# Substitutions in a nanobody against a response regulator

The site on this Phyllobacteriaceae response regulator posed a problem of mixed chemistry. Arginines and acidic residues lay among hydrophobic side chains, spread over strands, helices and loops, so a binder had to accommodate both signs of charge while covering nonpolar surface. All structures and binding outcomes described here came from a structure prediction model, and none was measured.

Target sequence: MLDGLRILILEDEFLIAMDVEQLCRDHGAGEVVILKSLDEAGSDPDRFRVFDVAVIDVMLSGASTFDFAKGLRGLGVPFVFATGYSDFEHLSREFPTVRVVGKPYSGSLLVEALLHAVKQAAGDPMAG

Starting nanobody: EVQLVESGGGLVQAGGSLRLSCAASGFTSSFYIEGWYRQAPGKQRVVVASITDNGRIYYSNSVKGRFTISRDNAKNTVYLQMNSLKPEDTAVYYCAKINYAAGTSSLDYYKYWGQGTQVTVSS

Here is the predicted structure of the unmutated complex.
Amino acid sequence: MLDGLRILILEDEFLIAMDVEQLCRDHGAGEVVILKSLDEAGSDPDRFRVFDVAVIDVMLSGASTFDFAKGLRGLGVPFVFATGYSDFEHLSREFPTVRVVGKPYSGSLLVEALLHAVKQAAGDPMAG
Amino acid sequence: EVQLVESGGGLVQAGGSLRLSCAASGFTSSFYIEGWYRQAPGKQRVVVASITDNGRIYYSNSVKGRFTISRDNAKNTVYLQMNSLKPEDTAVYYCAKINYAAGTSSLDYYKYWGQGTQVTVSS
Repeated sequence: MLDGLRILILEDEFLIAMDVEQLCRDHGAGEVVILKSLDEAGSDPDRFRVFDVAVIDVMLSGASTFDFAKGLRGLGVPFVFATGYSDFEHLSREFPTVRVVGKPYSGSLLVEALLHAVKQAAGDPMAG
Repeated sequence: EVQLVESGGGLVQAGGSLRLSCAASGFTSSFYIEGWYRQAPGKQRVVVASITDNGRIYYSNSVKGRFTISRDNAKNTVYLQMNSLKPEDTAVYYCAKINYAAGTSSLDYYKYWGQGTQVTVSS
């Protein structure tokens, strides 16, 4: 299902991050990398071009991840939001084509959202 | 270690074509990106096109539709076919390979660069 995909997880809650990592690996993910803070992301966007898809918490240690998400969009790296908050209106406005998975979520919903993001990106014509 | 040798640069009239080649040796990772960057005088080096080891391709907006990246795995060579060249494409073009070491708390990587090849597009 996630066979061989390289997955970035942006999540500061240790147990949640481990659960998401295990879920991805159980569904065949090839490589999983967890970032626990925006400081860990650094300033070089080329760090993230290798990933096939990302799971991004909407808030990381009290800071919004929207600028980071916009950066991934600019790199052509697809992603989904995972959140325990019900602030879908703001997410819809800023990221109208990005799926949001509410916590606590079923493993099947998260995996389906990741696969959808990958498929959408593969079919998305790049301007040119 | 990884060595990258570029070729194919030169002087061409606007509207013309060039094909850049980058032969790689010393390959050591299964997680990597290969690509082309360019640097115009007085400007930052920026990505033009890239291809991951599993085949995902990226083009900058300024070259999409005109440039094509491809890879010949048997020759360990990456190509950039540049069509419909414009004076604004004038730059030193660098082949690059970015190798990644995946981890649970950090994303370490190392960039390898070729020497660069000049592309000049006249009038």

Residues were numbered sequentially along each chain, without an antibody numbering scheme. Every substitution was in the nanobody, and each design was built on and compared with the running best, initially the starting sequence.

## 1. Positions 31, 56 and 103

The first design put glutamate in place of Phe31, phenylalanine in place of Arg56 and alanine in place of Gly103. Phe31 had rested against target Arg6 and Glu31, while Gly103 had no consistent partner. Arg56, in CDR2, had formed a salt bridge with target Asp52 and hydrogen bonds to the backbone of Arg49 and Phe51.

This design was predicted to bind worse and could not be placed reliably. One likely cost was that phenylalanine cannot reproduce arginine's polar bonds.

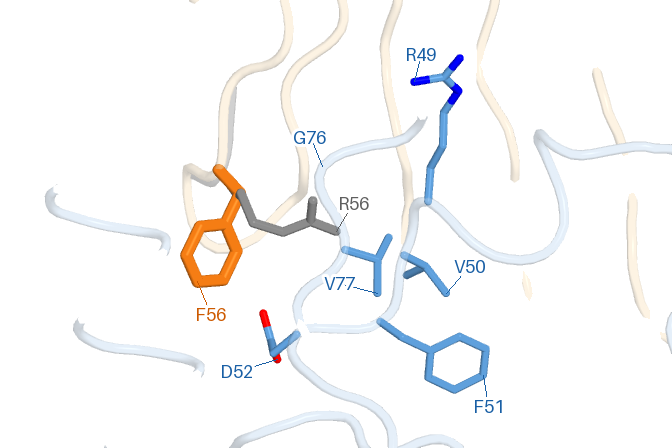
Phenylalanine (orange) in place of Arg56 (gray), overlaid on the earlier pose near target Arg49, Phe51 and Asp52 (blue). Only one of the repeated predictions is pictured each time, with dashes for its possible hydrogen bonds; some don't hold up in repeat predictions, and the text doesn't count them.

## 2. Positions 32, 33 and 107

Phenylalanine went in place of Tyr32, aspartate in place of Ile33 and glutamate in place of Leu107. Tyr32 had grazed target Val50, Ile33 had contacted Arg49 and Val50, and Leu107 had nestled among target Val33, Arg47, Phe48 and Phe51.

A weaker binder was expected. No dependable pose emerged, plausibly because carboxylates are costly to bury against nonpolar residues.

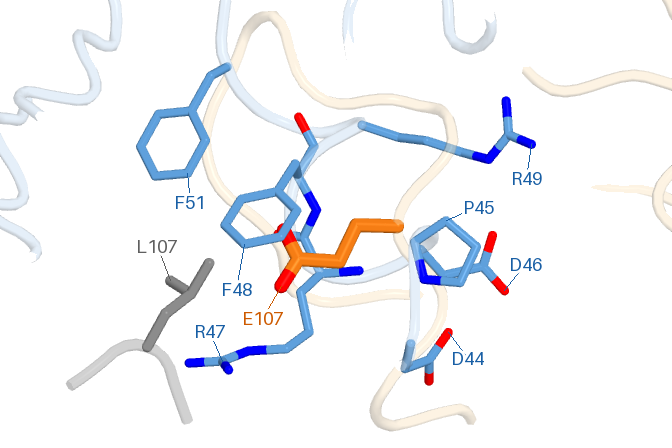
Glutamate in place of Leu107, overlaid on the earlier pose near target Arg47, Phe48 and Phe51.

## 3. Positions 31, 105 and 111

This design had aspartate in place of Phe31, lysine in place of Ser105 and asparagine in place of Lys111. The original residues had, respectively, covered target Arg6 and Glu31, brushed Ile34, and formed salt bridges with Asp44 and Asp46.

The substitutions were predicted to impair binding. The pose was uncertain, but lost charge pairing and an acid near target Glu31 may both have contributed.

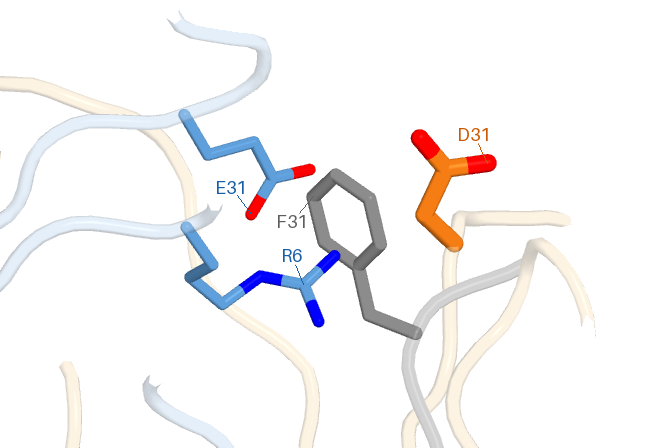
Aspartate in place of Phe31, with target Arg6 and Glu31.

## 4. Positions 30, 53 and 54

Histidine was introduced in place of Ser30, methionine in place of Asp53 and leucine in place of Asn54. Asp53 had formed a salt bridge with target Arg6, which the other two only skimmed; Asn54 also lay near target Asp52.

The design was inferior by the score and lacked a reliable pose. Nonpolar side chains probably suited this charged patch poorly.

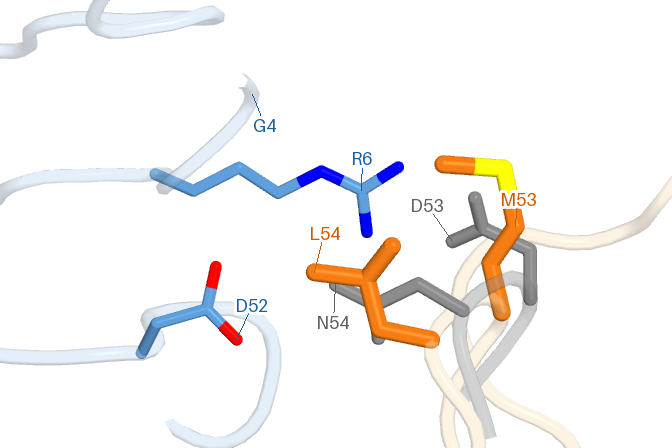
Leucine in place of Asn54 and methionine in place of Asp53, overlaid on the earlier pose near target Gly4, Arg6 and Asp52.

## 5. Positions 56, 107 and 111

Phenylalanine in place of Arg56 accompanied tyrosine in place of both Leu107 and Lys111. The basic residues had paired with target aspartates, and the leucine had occupied the patch around target Phe48.

Binding was predicted to be worse, with no clear placement. The rings could not replace salt bridges, and tyrosine may have crowded the leucine's site.

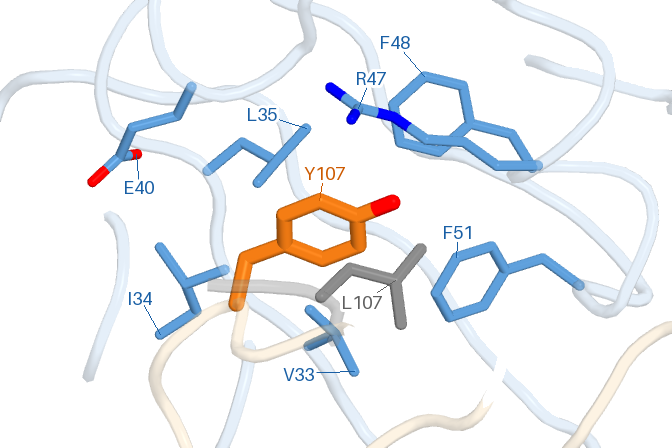
Tyrosine in place of Leu107, with target Val33, Leu35, Phe48 and Phe51.

## 6. Positions 54 and 106

Arginine stood in place of Asn54 and threonine in place of Ser106. Both old residues had made only glancing contacts, Asn54 with target Arg6 and Asp52, and Ser106 with target Val33.

The design was expected to be a much stronger binder and became the running best. Arg54 hydrogen-bonded to the target Gly4 backbone, paired with Asp52 and lay against Arg6 despite their like charges, whereas Thr106 remained marginal. Elsewhere, binder Gly103 gained a backbone hydrogen bond to target Glu31, and binder Tyr109 left target Asp44. The contacts suggested that arginine's reach helped, although neither substitution was tested alone.

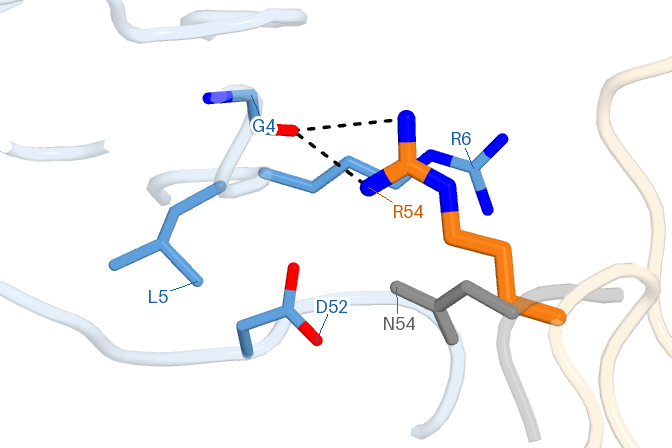
Arginine in place of Asn54, with target Gly4, Arg6 and Asp52.

## 7. Positions 32, 58 and 105

Next came phenylalanine in place of Tyr32, leucine in place of Tyr58 and valine in place of Ser105. Tyr32 had grazed target Val50, and Tyr58 had leaned on Arg49 and Leu75. In the running best, Ser105 shared a backbone-to-backbone hydrogen bond with target Ile34.

This combination was predicted to bind worse. Leu58 kept the tyrosine's partners, but Phe32 had no persistent contact and Val105 merely brushed target Val33. Losing the backbone bond may have loosened CDR3.

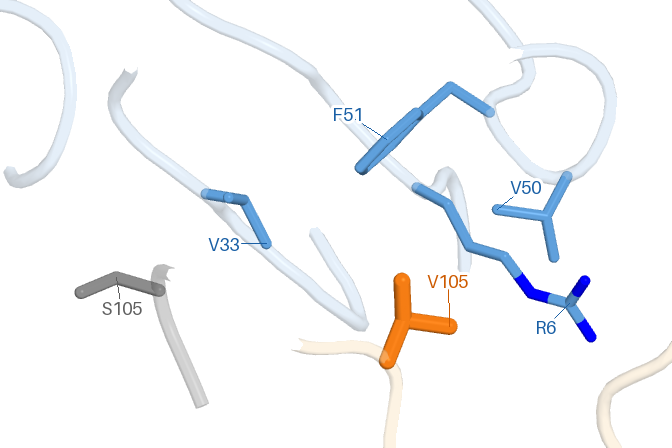
Valine in place of Ser105, with the old binder overlaid on the new pose near target Arg6, Val33, Val50 and Phe51.

## 8. Positions 58, 100 and 107

Arginine went in place of both Tyr58 and Tyr100, and isoleucine in place of Leu107. Tyr58 had contacted target Arg49 and Leu75. Tyr100 had covered target Arg47 and Val50 while hydrogen-bonding to the Arg47 backbone, and Leu107 had filled its hydrophobic patch, now including target Leu35.

A far weaker binder was expected, and its position was unresolved. Repulsion from the target's arginines was a plausible cause, as was isoleucine's different branching.

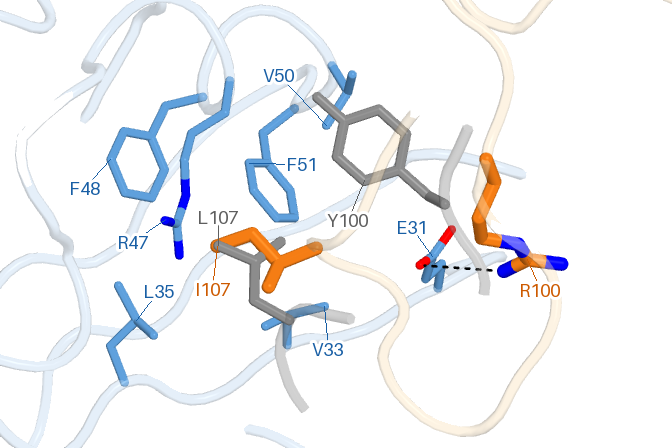
Isoleucine in place of Leu107 and arginine in place of Tyr100, with target Val33, Arg47, Phe48 and Val50.

## 9. Positions 58 and 106

This design carried phenylalanine in place of Tyr58, which had lain against target Arg49 and Leu75, and aspartate in place of Thr106, which had skimmed target Val33.

It was far inferior by the score. Phe58 kept those partners and added target Gly74 and Gly76, while Asp106 made no lasting contact. Binder Ser105 lost its bond to target Ile34, and binder Leu107 lost target Leu35, suggesting that the new charge between them disturbed CDR3.

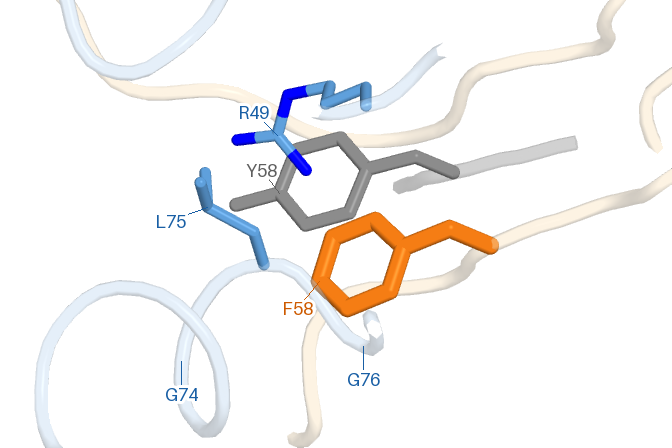
Phenylalanine in place of Tyr58, with target Arg49, Gly74, Leu75 and Gly76.

## 10. Positions 53, 98 and 100

Asparagine was put in place of Asp53, aspartate in place of Ile98 and phenylalanine in place of Tyr100. Asp53 had paired with target Arg6. The other two had contacted target Arg47, with Tyr100 also bonding to its backbone.

These substitutions were predicted to impair binding severely, leaving no trustworthy pose. They removed a pairing charge, a nonpolar contact and a hydroxyl together, any of which could have mattered.

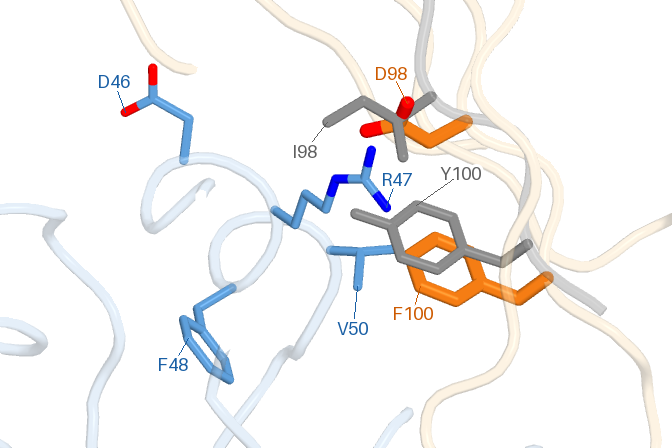
Phenylalanine in place of Tyr100 and aspartate in place of Ile98, with target Asp46, Arg47 and Val50.

## 11. Positions 32 and 105

Leucine in place of Tyr32 was combined with lysine in place of Ser105. The tyrosine had lightly touched target Val50, and the serine had bonded to the target Ile34 backbone.

The design was predicted to bind much worse. Leu32 settled against target Arg6 and Val50, but binder Phe31 lost its contacts and Lys105 held none steadily. New hydrogen bonds elsewhere apparently could not offset these losses in CDR1 and CDR3.

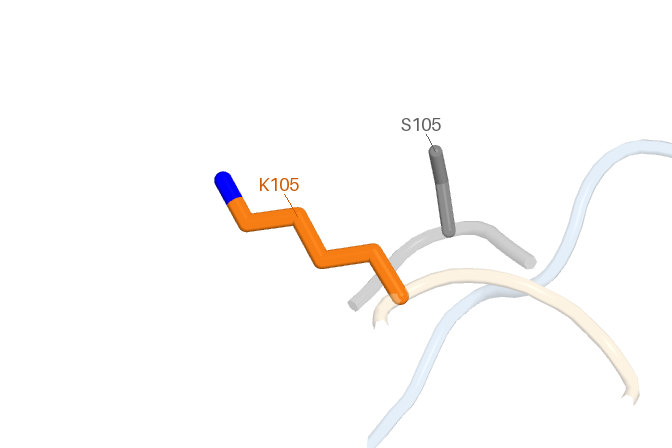
Lysine in place of Ser105, with the old binder overlaid on the new pose and no target residue near enough to draw.

## 12. Positions 33 and 54

Tyrosine went in place of Ile33, which had touched target Arg49, and glutamine in place of Arg54, which had engaged target Gly4, Arg6 and Asp52.

The result was expected to be a much weaker binder and could not be positioned with confidence. Glutamine's shorter, neutral side chain or tyrosine's bulk might have been responsible.

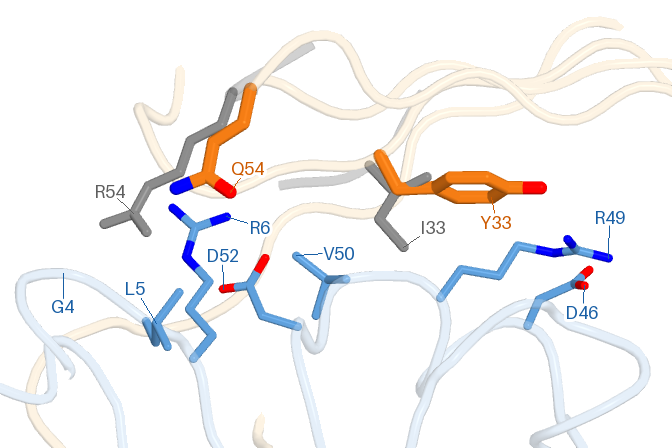
Glutamine in place of Arg54 and tyrosine in place of Ile33, with target Gly4, Arg6, Arg49 and Asp52.

## 13. Positions 31 and 107

This design had tyrosine in place of Phe31 and aspartate in place of Leu107. Phe31 had covered target Arg6, Glu31 and Val50, and Leu107 had sat among target Val33, Leu35, Arg47, Phe48 and Phe51.

Predicted binding was far worse. Tyr31 gained a hydrogen bond to target Glu31 but left Val50, and Asp107 retained only a faint contact with target Arg47. Vacating the hydrophobic patch seemed the likelier cause.

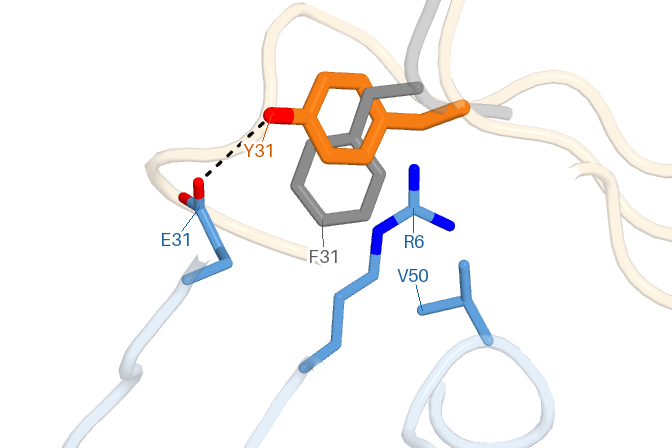
Tyrosine in place of Phe31, with target Arg6, Glu31 and Val50.

## 14. Positions 52, 98 and 111

Leucine stood in place of Thr52, lysine in place of Ile98 and histidine in place of Lys111. The old residues had, respectively, grazed target Arg49 and Val50, contacted Arg47, and paired with Asp44 and Asp46.

By the score this design was greatly inferior, and its pose was unsettled. Lys98 may have repelled target Arg47, while a mostly neutral histidine would pair poorly with aspartates.

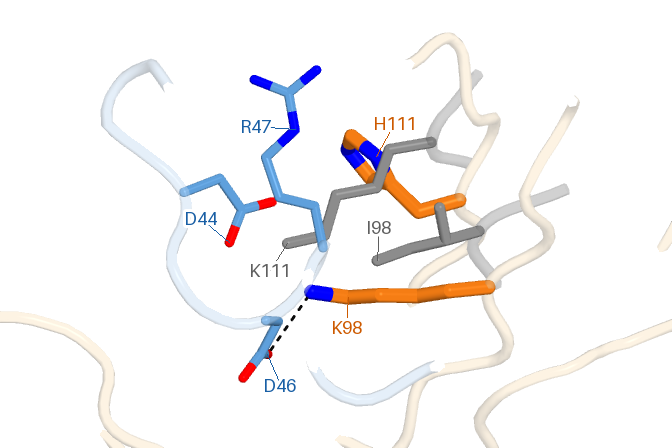
Lysine in place of Ile98 and histidine in place of Lys111, with target Asp44, Asp46 and Arg47.

## 15. Positions 58, 102 and 109

Phenylalanine in place of Tyr58 returned, with threonine in place of Ala102 and aspartate in place of Tyr109. Tyr58 had contacted target Arg49 and Leu75, Ala102 had brushed target Glu31, and Tyr109 had lain against and hydrogen-bonded to target Arg47.

The design was predicted to bind better and became the running best. Asp109 formed a salt bridge with target Arg47, Thr102 rested against target Glu31, and Phe58 kept only target Arg49. The new charge pair was a plausible contributor. Since Phe58 also appeared in design 9, that loss more probably arose from Asp106.

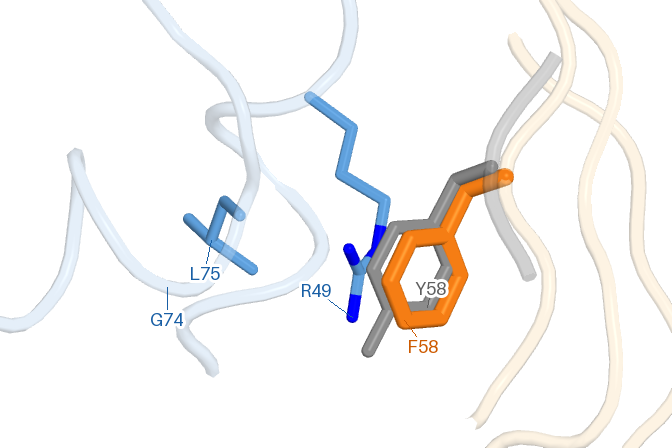
Phenylalanine in place of Tyr58, with target Arg49, Gly74 and Leu75.

## 16. Positions 58, 105 and 110

Tryptophan went in place of Phe58, threonine in place of Ser105 and lysine in place of Tyr110. Phe58 had touched target Arg49, Ser105 had bonded to the target Ile34 backbone, and Tyr110 had no regular partner.

The substitutions were predicted to improve binding and were carried forward. Thr105 kept the backbone bond and added packing against target Glu21 and Ile34, which may have helped. Trp58 stayed on target Arg49, and Lys110 remained unengaged. Binder Arg54 lost its salt bridge to target Asp52, suggesting that this pairing was dispensable.

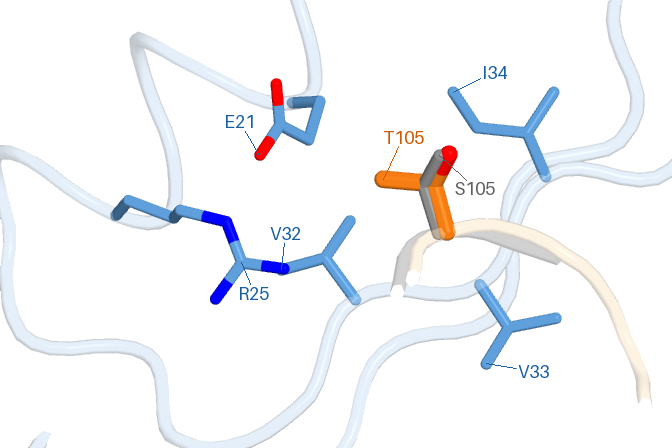
Threonine in place of Ser105, with target Glu21, Val33 and Ile34.

## 17. Positions 54 and 100

Glutamate was put in place of Arg54 and leucine in place of Tyr100. Arg54 had bonded to the target Gly4 backbone and lain along Arg6; Tyr100 had bonded to the target Arg47 backbone and covered Arg47 and Val50.

A much weaker binder was expected, with no reliable pose. Neither new side chain could donate the former hydrogen bonds, which may have outweighed any attraction between Glu54 and target Arg6.

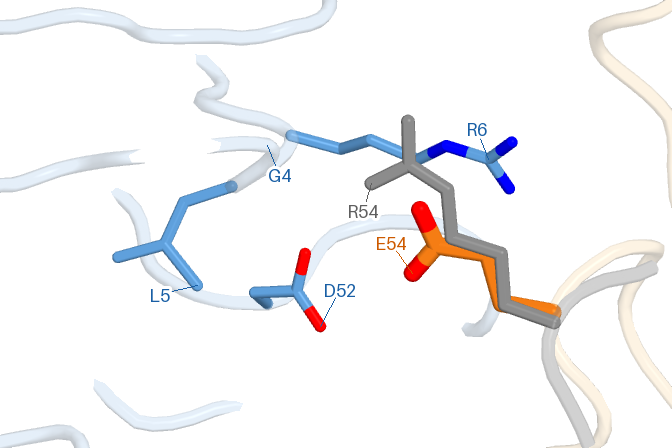
Glutamate in place of Arg54, with target Gly4, Arg6 and Asp52.

## What the predictions favored

Design 16 was the overall best and was predicted to bind far better than the start. It carried the new residues Arg54, Trp58, Thr102, Thr105, Thr106, Asp109 and Lys110.

Final nanobody: EVQLVESGGGLVQAGGSLRLSCAASGFTSSFYIEGWYRQAPGKQRVVVASITDRGRIWYSNSVKGRFTISRDNAKNTVYLQMNSLKPEDTAVYYCAKINYATGTTTLDDKKYWGQGTQVTVSS

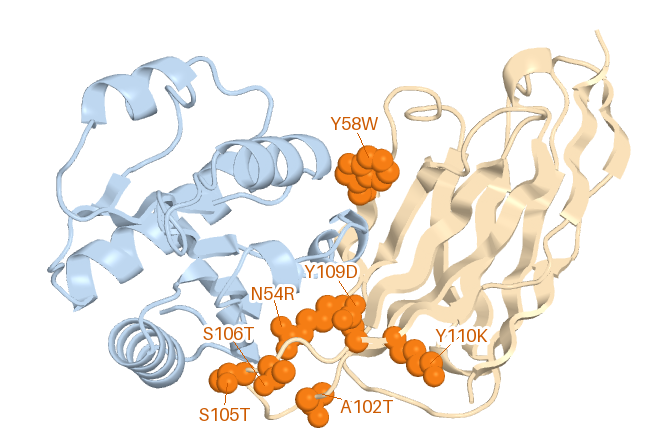
The final complex, with the target pale blue, the binder pale orange and side chains differing from the start as orange spheres.

Because substitutions always came in groups, preferences at single positions remained inferences. In CDR3, the predictions favored leucine at 107 for the hydrophobic patch around target Phe48, with small, neutral residues at 105 and 106 preserving the backbone bond to target Ile34. Binder Ile98, Tyr100 and Asp109 met target Arg47 with nonpolar surface, a hydrogen bond and an opposite charge, while binder Lys111 paired with target Asp44 and Asp46.

In CDR1 and CDR2, they favored Phe31, Asp53 and Arg54 around target Arg6, Arg56 for target Asp52 and the nearby backbone, and Ile33 and an aromatic residue at 58 against target Arg49. They disfavored designs that put charges at 31, 33, 98, 100 or 105 to 107, removed the salt bridges at 53, 56 or 111, or replaced Arg54 with a shorter side chain.